The target is the UPF0102 protein GX060_08900 from a Bacillota bacterium.

Target sequence: MRANQVGRYGEDAALRYLEDQGYRLVERNFHTRYGELDLIMLEGQQLVFVEVKARTSLRYGQAEEAITWRKLQKMRQLVAIYLAQGAPRHRGIRLDAVAVDIEPKTLRTLSIRHYKNIG

Starting minibinder sequence: QKEDEEIIIDMIKDILSAMKKAAEKGKDKDKETVEMLREELEELFEELGDDSEETKKIKKELRKEIKEQLKKIEQ

Predicted structure:
């Protein structure tokens, strides 16, 4: 239960952060049988696909801080499926990650780090 | 490993099917989207490998269909 709540809180926090930065939401949780794209946003005319990582620990593991080639490959595969179906009008695409650190006892957002153009 | 290959093949087929449906609806794709699709399909084919004659045959058939679809979109 708490892990699902942390993921939901983190995604909501990332969305609000990006909206405050001027991004517009296109779609959340684009689901396929191969996985899910967390947030699909527009920054101006650029279509931005955002992977959200929410943690209740401030510990930085290699998996959480490093963008593995395998994870990036999976993300790009899902983007291809999305684009093949027809996306809203756009000029260019971008893949981003947003890391959200959440205080485990209060569920407060401790920090948000936005990594642009990860692949 | 066989299950992983089947998943990749299904992904390629799903992308191909979506491209065909979008074309039937008259939806044009910009050059950047076409290039992204081409790049990702090639990476999927590379991940698939050539471990069996069955896989080689499937790859050859799918590459032909994808080439035809990309040619239509580029025209």
């Amino acid at each position: 239960m708490r892990a699902n709540q942390v993921g939901r809180y983190g995604e909501d926090a990332a969305l609000r952060y990006l909206e405050d930065q001027g991004y517009r939401l296109v779609e959340r949780n684009f689901h396929t049988r191969y996985g899910e794209l967390d947030l699909i946003m527009l920054e101006g005319q650029q279509l931005v696909f955002v992977e959200v990582k929410a943690r209740t620990s401030l510990r930085y593991g290699q998996a959480e801080e490093a963008i593995t080639w395998r994870k990036l490959q999976k993300m790009r595969q899902l983007v291809a499926i999305y684009l093949a179906q027809g996306a809203p009008r756009h000029r260019g695409i971008r893949l981003d990650a947003v890391a959200v650190d959440i205080e485990p006892k209060t569920l407060r957002t401790l920090s948000i780090r936005h990594y642009k153009n990860i692949g | 490993q066989k299950e992983d290959e089947e998943i990749i093949i299904d992904m390629i087929k799903d992308i191909l099917s979506a491209m065909k449906k979008a074309a039937e609806k008259g939806k044009d794709k910009d050059k950047e989207t076409v290039e992204m699709l081409r790049e990702e399909l090639e990476e999927l084919f590379e991940e698939l490998g050539d471990d069996s004659e069955e896989t080689k045959k499937i790859k050859k058939e799918l590459r032909k269909e994808i080439k035809e679809q990309l040619k239509k979109i580029e025209q």

All structures and binding outcomes described here are computational predictions, and none has been measured.

## Design 1: I7E/D30Y

I7E/D30Y ranks lower than the starting design, which remains the running best. In the binder's first helix, Glu7 keeps the contact Ile7 makes with target Tyr34 and adds a salt bridge to target Lys74. In the binder's loop, Asp30 only grazes target His90, whereas Tyr30 rests against target Pro88 and His90. These added contacts do not explain the decline.

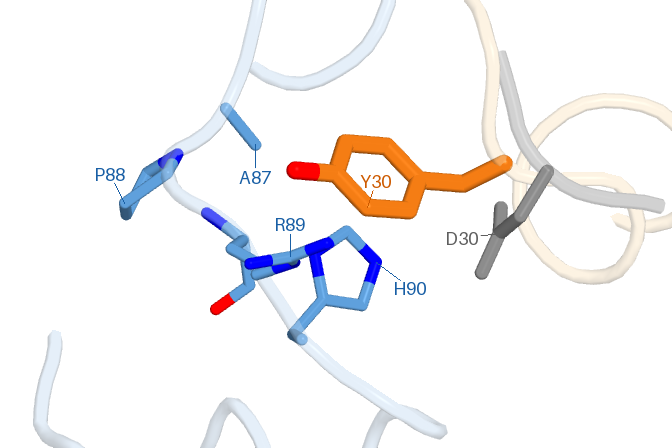
D30Y is shown with the old side chain in gray, the new one in orange, and target Ala87, Pro88, Arg89 and His90 in blue. The close-ups each come from a single predicted structure, whose polar contacts are dashed; the text follows the consensus of the predictions, so the two can differ.

## Design 2: L37W

L37W is predicted to be severely damaging and is dropped. Leu37, in the binder's second helix, lies against Ala80 and Ala84 on a target helix. With tryptophan there, the binder cannot be placed reliably on the target. Alanines let helices approach closely, so the indole may simply be too large.

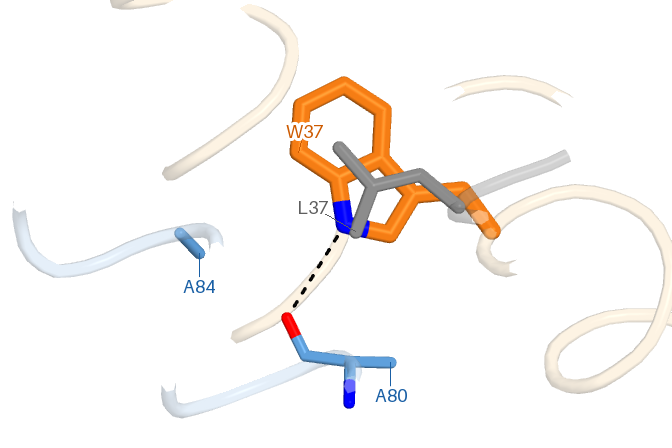
L37W is shown with target Ala80 and Ala84.

## Design 3: E32A/E39Q

E32A/E39Q is predicted to be tolerated, with no gain, and is not kept. Both positions lie in the binder's second helix. Glu32 touches target Gly92 and hydrogen bonds to its backbone, while Ala32 makes no lasting contact, suggesting that this bond is dispensable. Position 39 does not consistently reach the target with either side chain.

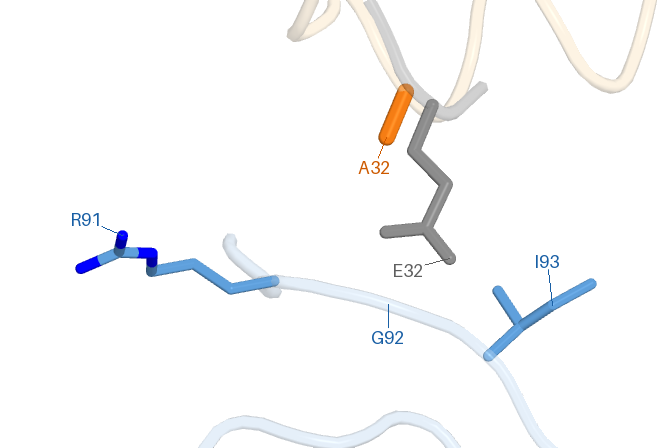
E32A is shown with target Arg91, Gly92 and Ile93.

## Design 4: D30Y

D30Y alone ranks far lower than the starting design. The binder's Asp30 has only a glancing contact with target His90 to lose, yet the tyrosine variant yields no dependable binding arrangement. A bulky ring may suit this loop poorly. Why the penalty is milder alongside I7E is unclear.

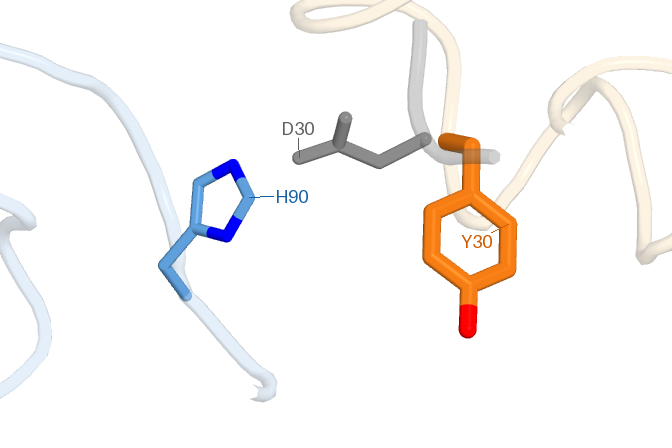
D30Y is shown with target His90.

## Design 5: A18M

With A18M, the design is expected to be a weaker binder, so alanine stays. Ala18, in the binder's first helix, sits against target Ala84 and Gln85. Met18 keeps both contacts and also reaches target Ile81. Fitting a long, flexible side chain here may cost more than the extra contact returns.

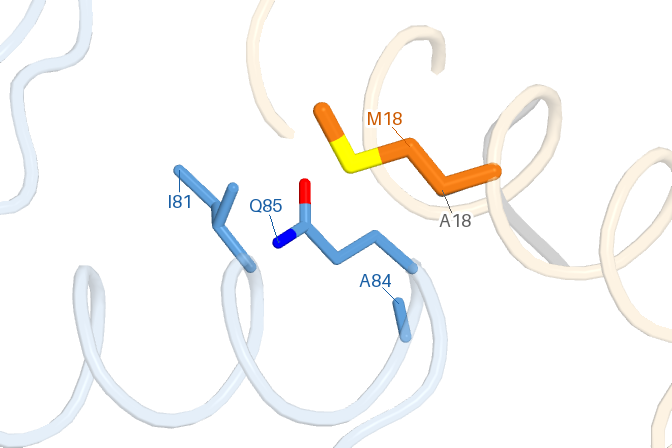
A18M is shown with target Ile81, Ala84 and Gln85.

## Design 6: E5P/K25E

E5P/K25E ranks higher and becomes the running best. These positions lie at opposite ends of the binder's first helix, and neither holds a target contact before or after. Elsewhere, binder Glu3 gains a salt bridge to target Lys74. Proline may shape the start of the helix and so position Glu3, while Glu25 makes the binder more negative, which may suit this arginine-rich site. Neither substitution can be credited separately.

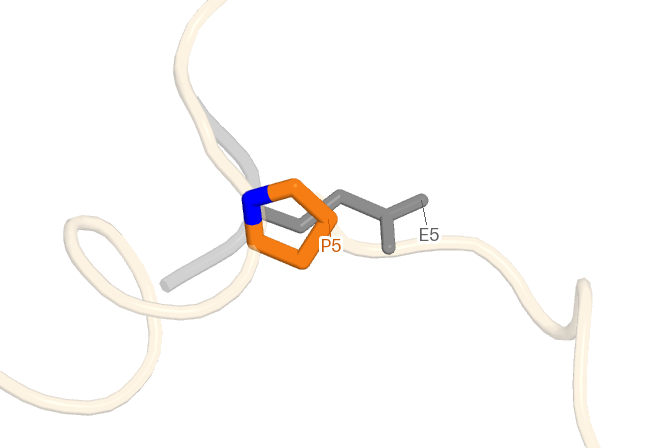
E5P is shown with no target residue near enough to draw.

## Design 7: I7A/E32F

I7A/E32F is predicted to be damaging and is set aside. Shortening binder Ile7 to alanine removes most of its contact with target Tyr34. Binder Phe32 trades the glutamate's hydrogen bond to the target's Gly92 backbone for packing along His90, Gly92 and Ile93, and binder Met19 gains contact with target Ala84. Uncovering Tyr34 is a plausible cost, but either substitution could be responsible.

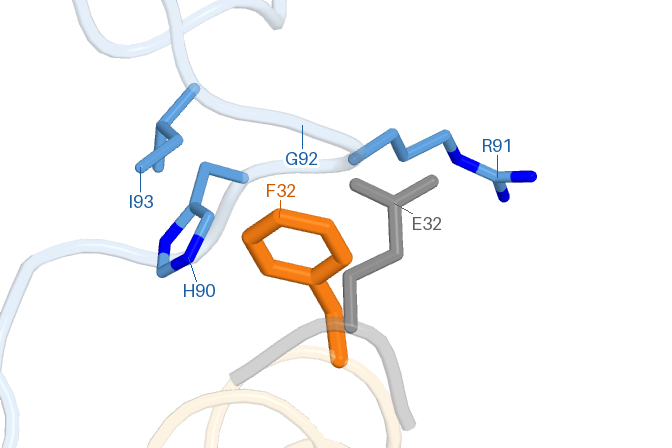
E32F is shown with target His90, Arg91, Gly92 and Ile93.

## Design 8: E3K/D10R

E3K/D10R is expected to give a much weaker binder than the running best. Binder Lys3 loses the glutamate's salt bridge to target Lys74 and only brushes target Gln73 and Gln77. In the binder's first helix, Asp10 pairs with target Arg33 and contacts target Tyr34; Arg10 loses Tyr34 and puts a positive charge beside Arg33. Binder Met19 gains packing against target Ala84 as binder Lys29 loses it. The charge reversals probably conflict with this basic surface, though their shares of the loss are unknown.

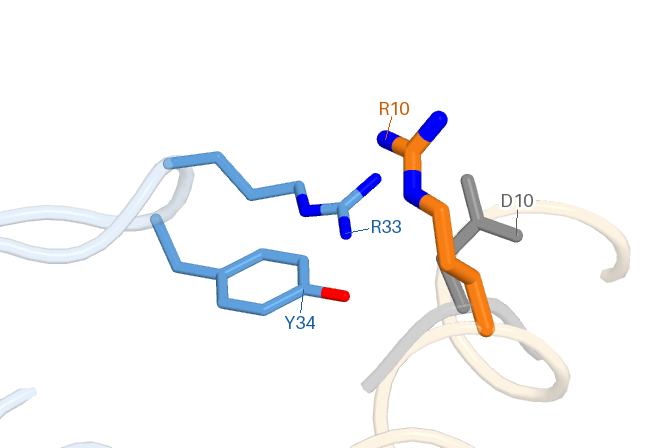
D10R is shown with target Arg33 and Tyr34.

## Design 9: L44M

L44M is predicted to be advantageous and joins E5P/K25E in the running best. Leucine and methionine both lie against target Gln77 from the binder's second helix. The differences appear elsewhere: binder Ile15 reaches target Ala80 and binder Asp30 hydrogen bonds to target His90, while binder Asp10 loses its packing and salt bridge with target Arg33. The unbranched methionine may let the helices settle more favorably.

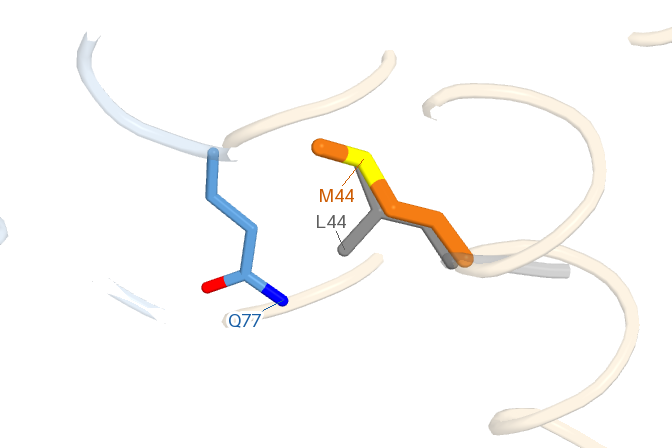
L44M is shown with target Gln77.

## Design 10: Q1L

Q1L ranks about level with the running best and is not carried forward. At the binder's amino terminus, Gln1 makes a backbone hydrogen bond to target Arg70, which Leu1 scarcely reaches. Chain ends are often mobile, so this bond may contribute little.

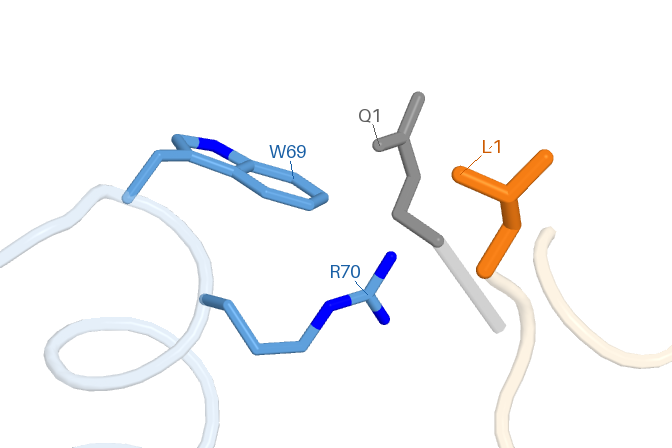
Q1L is shown with target Trp69 and Arg70.

## Design 11: L37W

L37W, now on the binder carrying E5P/K25E/L44M, ranks far lower. Trp37 keeps the leucine's contacts with target Ala80 and Ala84 and adds a hydrogen bond to the Ala80 backbone. However, binder Met11 loses its backbone hydrogen bond to target Tyr34, and binder Ala18 and Lys29 lose their packing against target Gln85 and Ala84, respectively. Although binder Asp10 regains target Arg33, the pattern suggests that the indole displaces other parts of the interface.

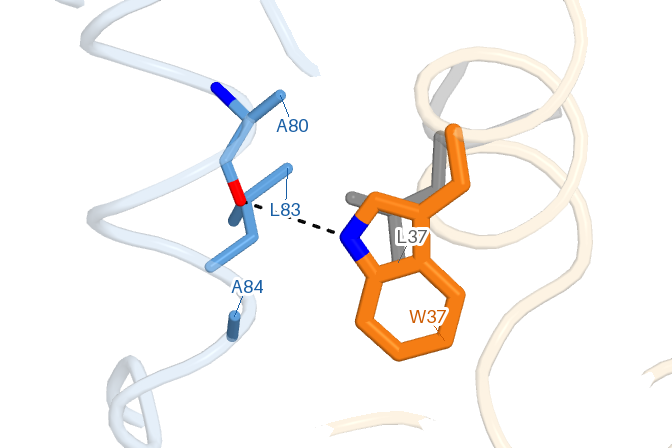
L37W is shown with target Ala80, Leu83 and Ala84.

## Design 12: E47D

E47D is predicted to be tolerated, leaving the running best unchanged. Glu47, in the binder's second helix, forms a salt bridge with target Arg70 and a hydrogen bond with target Gln73. The shorter aspartate keeps only the latter. Binder Asp30 also loses its hydrogen bond to target His90, and binder Glu32 its packing against target Gly92, so none of the lost interactions appears essential.

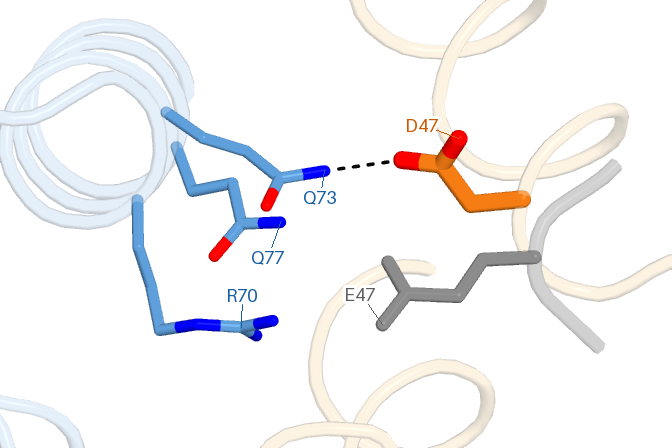
E47D is shown with target Arg70, Gln73 and Gln77.

## Design 13: D30L

D30L leaves the ranking essentially unchanged and is not adopted. Binder Asp30 hydrogen bonds to target His90 and the Gly92 backbone, whereas Leu30 leans on target Ala84. Nearby in the binder, Lys29 and Glu32 lose packing, Thr33 loses its hydrogen bond to His90, and Glu32 gains one to that residue's backbone. The loop seems able to exchange polar contacts for a modest hydrophobic one, so lost charge alone is unlikely to explain the tyrosine results.

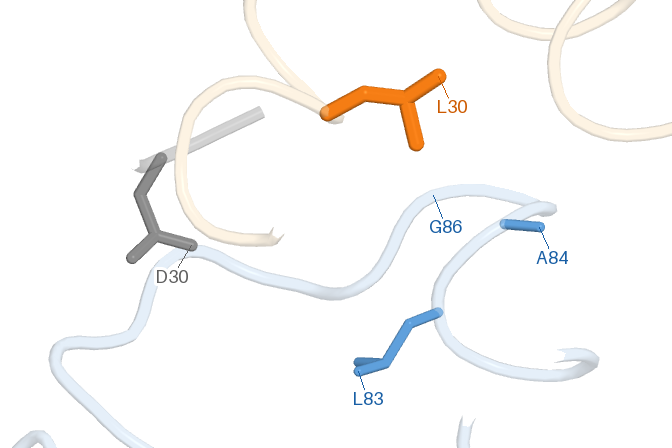
D30L is shown with target Leu83, Ala84 and Gly86, with the old binder overlaid on the new pose.

## Design 14: K29R

With K29R, binding is expected to be about as strong, and lysine stays. Lys29, in the binder's loop, hydrogen bonds to the backbones of target Leu83 and Ala84 and rests against Ala84. Arg29 retains only the Ala84 hydrogen bond, and binder Asp30 loses its bond to target His90. Either positive side chain may suit the backbone carbonyls near the end of this target helix.

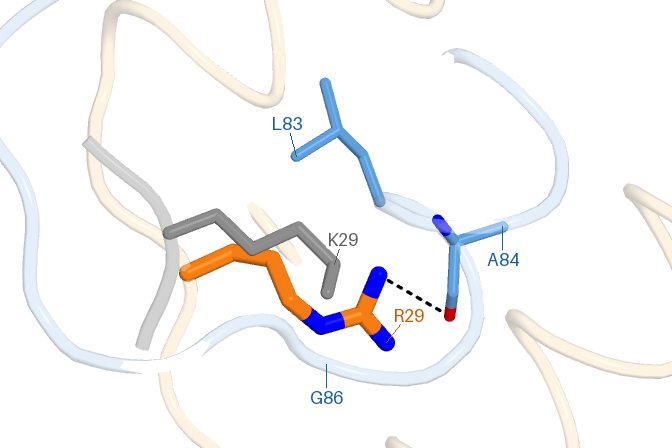
K29R is shown with target Leu83, Ala84 and Gly86.

## Design 15: A18I/E47D

A18I/E47D ranks lower than the running best. Binder Ile18 touches target Ala84 and Gln85 as alanine does, and binder Asp47 again keeps target Gln73 but loses Arg70. Among other shifts, binder Met36 moves off target Val79 and onto Gly92. Since E47D alone is tolerated, A18I is the likelier cause. Together with A18M, this suggests limited room at position 18.

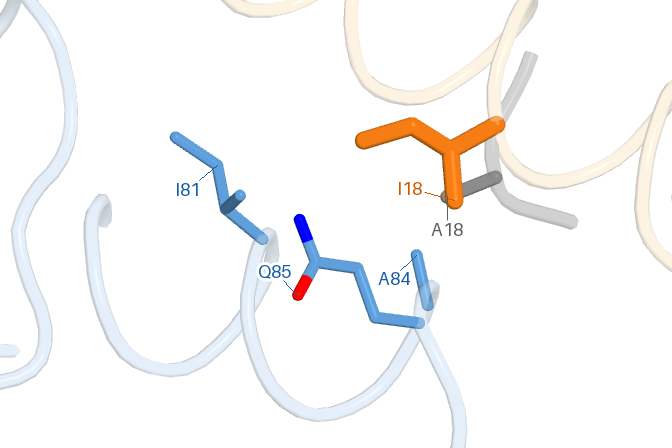
A18I is shown with target Ile81, Ala84 and Gln85.

## Design 16: M36F

M36F is expected to make a stronger binder and enters the running best. From the binder's second helix, Met36 contacts target Arg76, Val79 and Ile93. Phe36 keeps these and adds target Ala80 and Leu83, probably filling the largely hydrophobic patch between the target's helix and strand more fully. In the binder's loop, Asp28 and Asp30 also gain salt bridges to target Arg89.

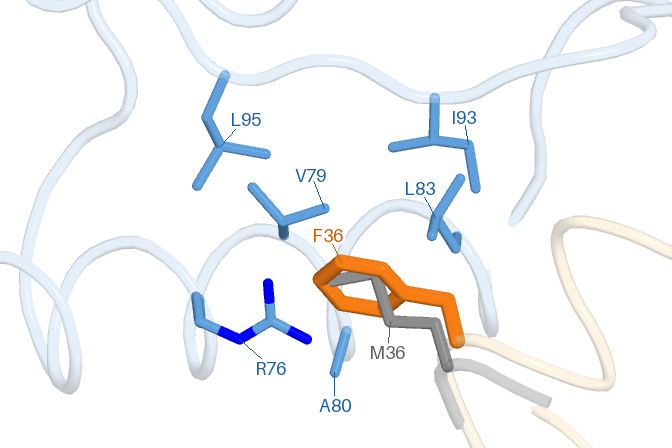
M36F is shown with target Arg76, Val79, Ala80, Leu83, Ile93 and Leu95.

## Design 17: L37W

L37W, this time beside binder Phe36, is again predicted to be severely damaging. Trp37 adds contact with target Leu83 and a hydrogen bond to the target's Ala80 backbone. Meanwhile, binder Ala18 leaves target Gln85, binder Asp28 loses its salt bridge to target Arg89, and binder Lys29 loses its hydrogen bond to target Ala84. The same outcome on three backgrounds points to a size limit.

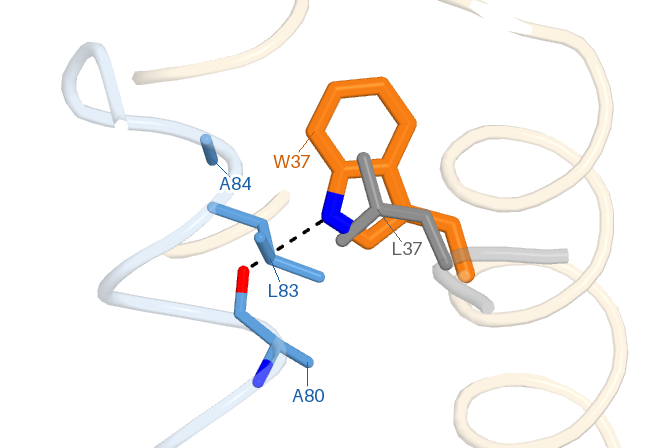
L37W is shown with target Ala80, Leu83 and Ala84.

## Design 18: D28R/F36Y

D28R/F36Y ranks about the same as the running best and is not kept. Binder Arg28 gives up the aspartate's salt bridge to target Arg89 and finds no stable partner. Binder Tyr36 still covers target Val79, Ala80, Leu83 and Ile93, but exchanges packing against target Arg76 for a hydrogen bond to its backbone. Binder Glu47 loses its salt bridge to target Arg70. Either aromatic ring appears to fit, although the two substitutions could offset each other.

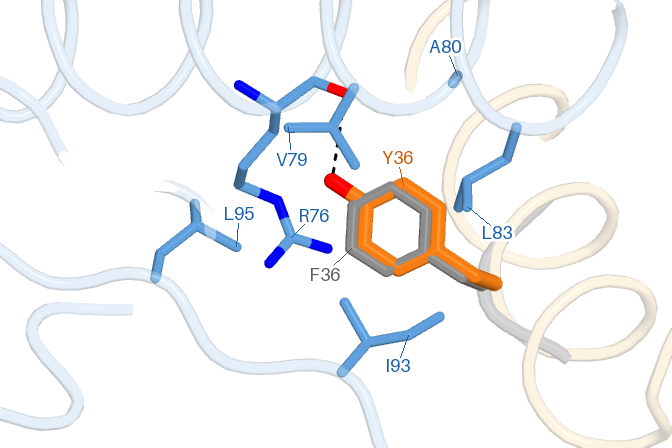
F36Y is shown with target Arg76, Val79, Ala80, Leu83, Ile93 and Leu95.

## What the predictions favor

The overall best is design 16, which carries E5P/K25E/M36F/L44M. It ranks far higher than the starting design, and its interface is predicted with confidence.

Final sequence: QKEDPEIIIDMIKDILSAMKKAAEEGKDKDKETVEFLREELEEMFEELGDDSEETKKIKKELRKEIKEQLKKIEQ

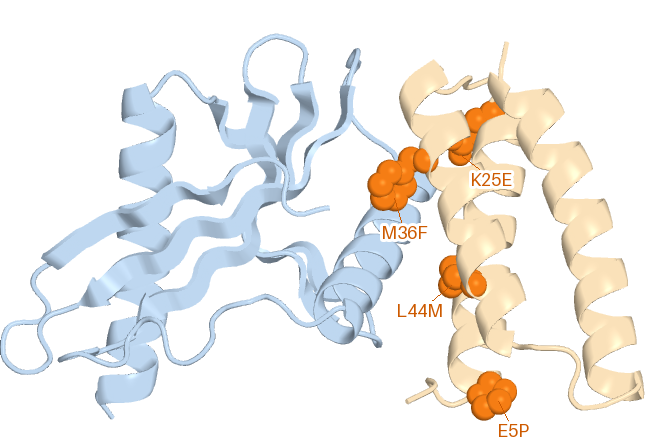
The whole final complex is shown with the target in pale blue, the binder in pale orange, and side chains that differ from the start as orange spheres.

The predictions favor a closely fitted hydrophobic center against the target helix from Arg76 to Gln85. On the binder, that means an aromatic ring at 36 reaching target Val79, Leu83 and Ile93, methionine at 44 against target Gln77, and Ile15 against target Ala80 and Ile81. Opposite target Ala84, they favor leucine at 37 and alanine at 18.

Around this center, they favor acidic binder residues facing basic target ones: Glu3 with Lys74, Asp14 with Arg33, and Glu40 with Arg76. Binder Ile7, Asp10, Met11 and Asp14 surround target Tyr34. Support for positions 11, 14, 15 and 40 comes from modelled contacts alone, and positions 3, 7 and 10 are changed only in paired substitutions. Binder positions 1, 28, 29, 30, 32 and 47 are more forgiving, each accepting some change.

The predictions argue against tryptophan at binder position 37, larger side chains at 18, tyrosine at 30, and positive charges at 3 and 10 together. Extra local contacts are a poor guide on this target, where a larger side chain appears to help only if the surrounding interface has room for it.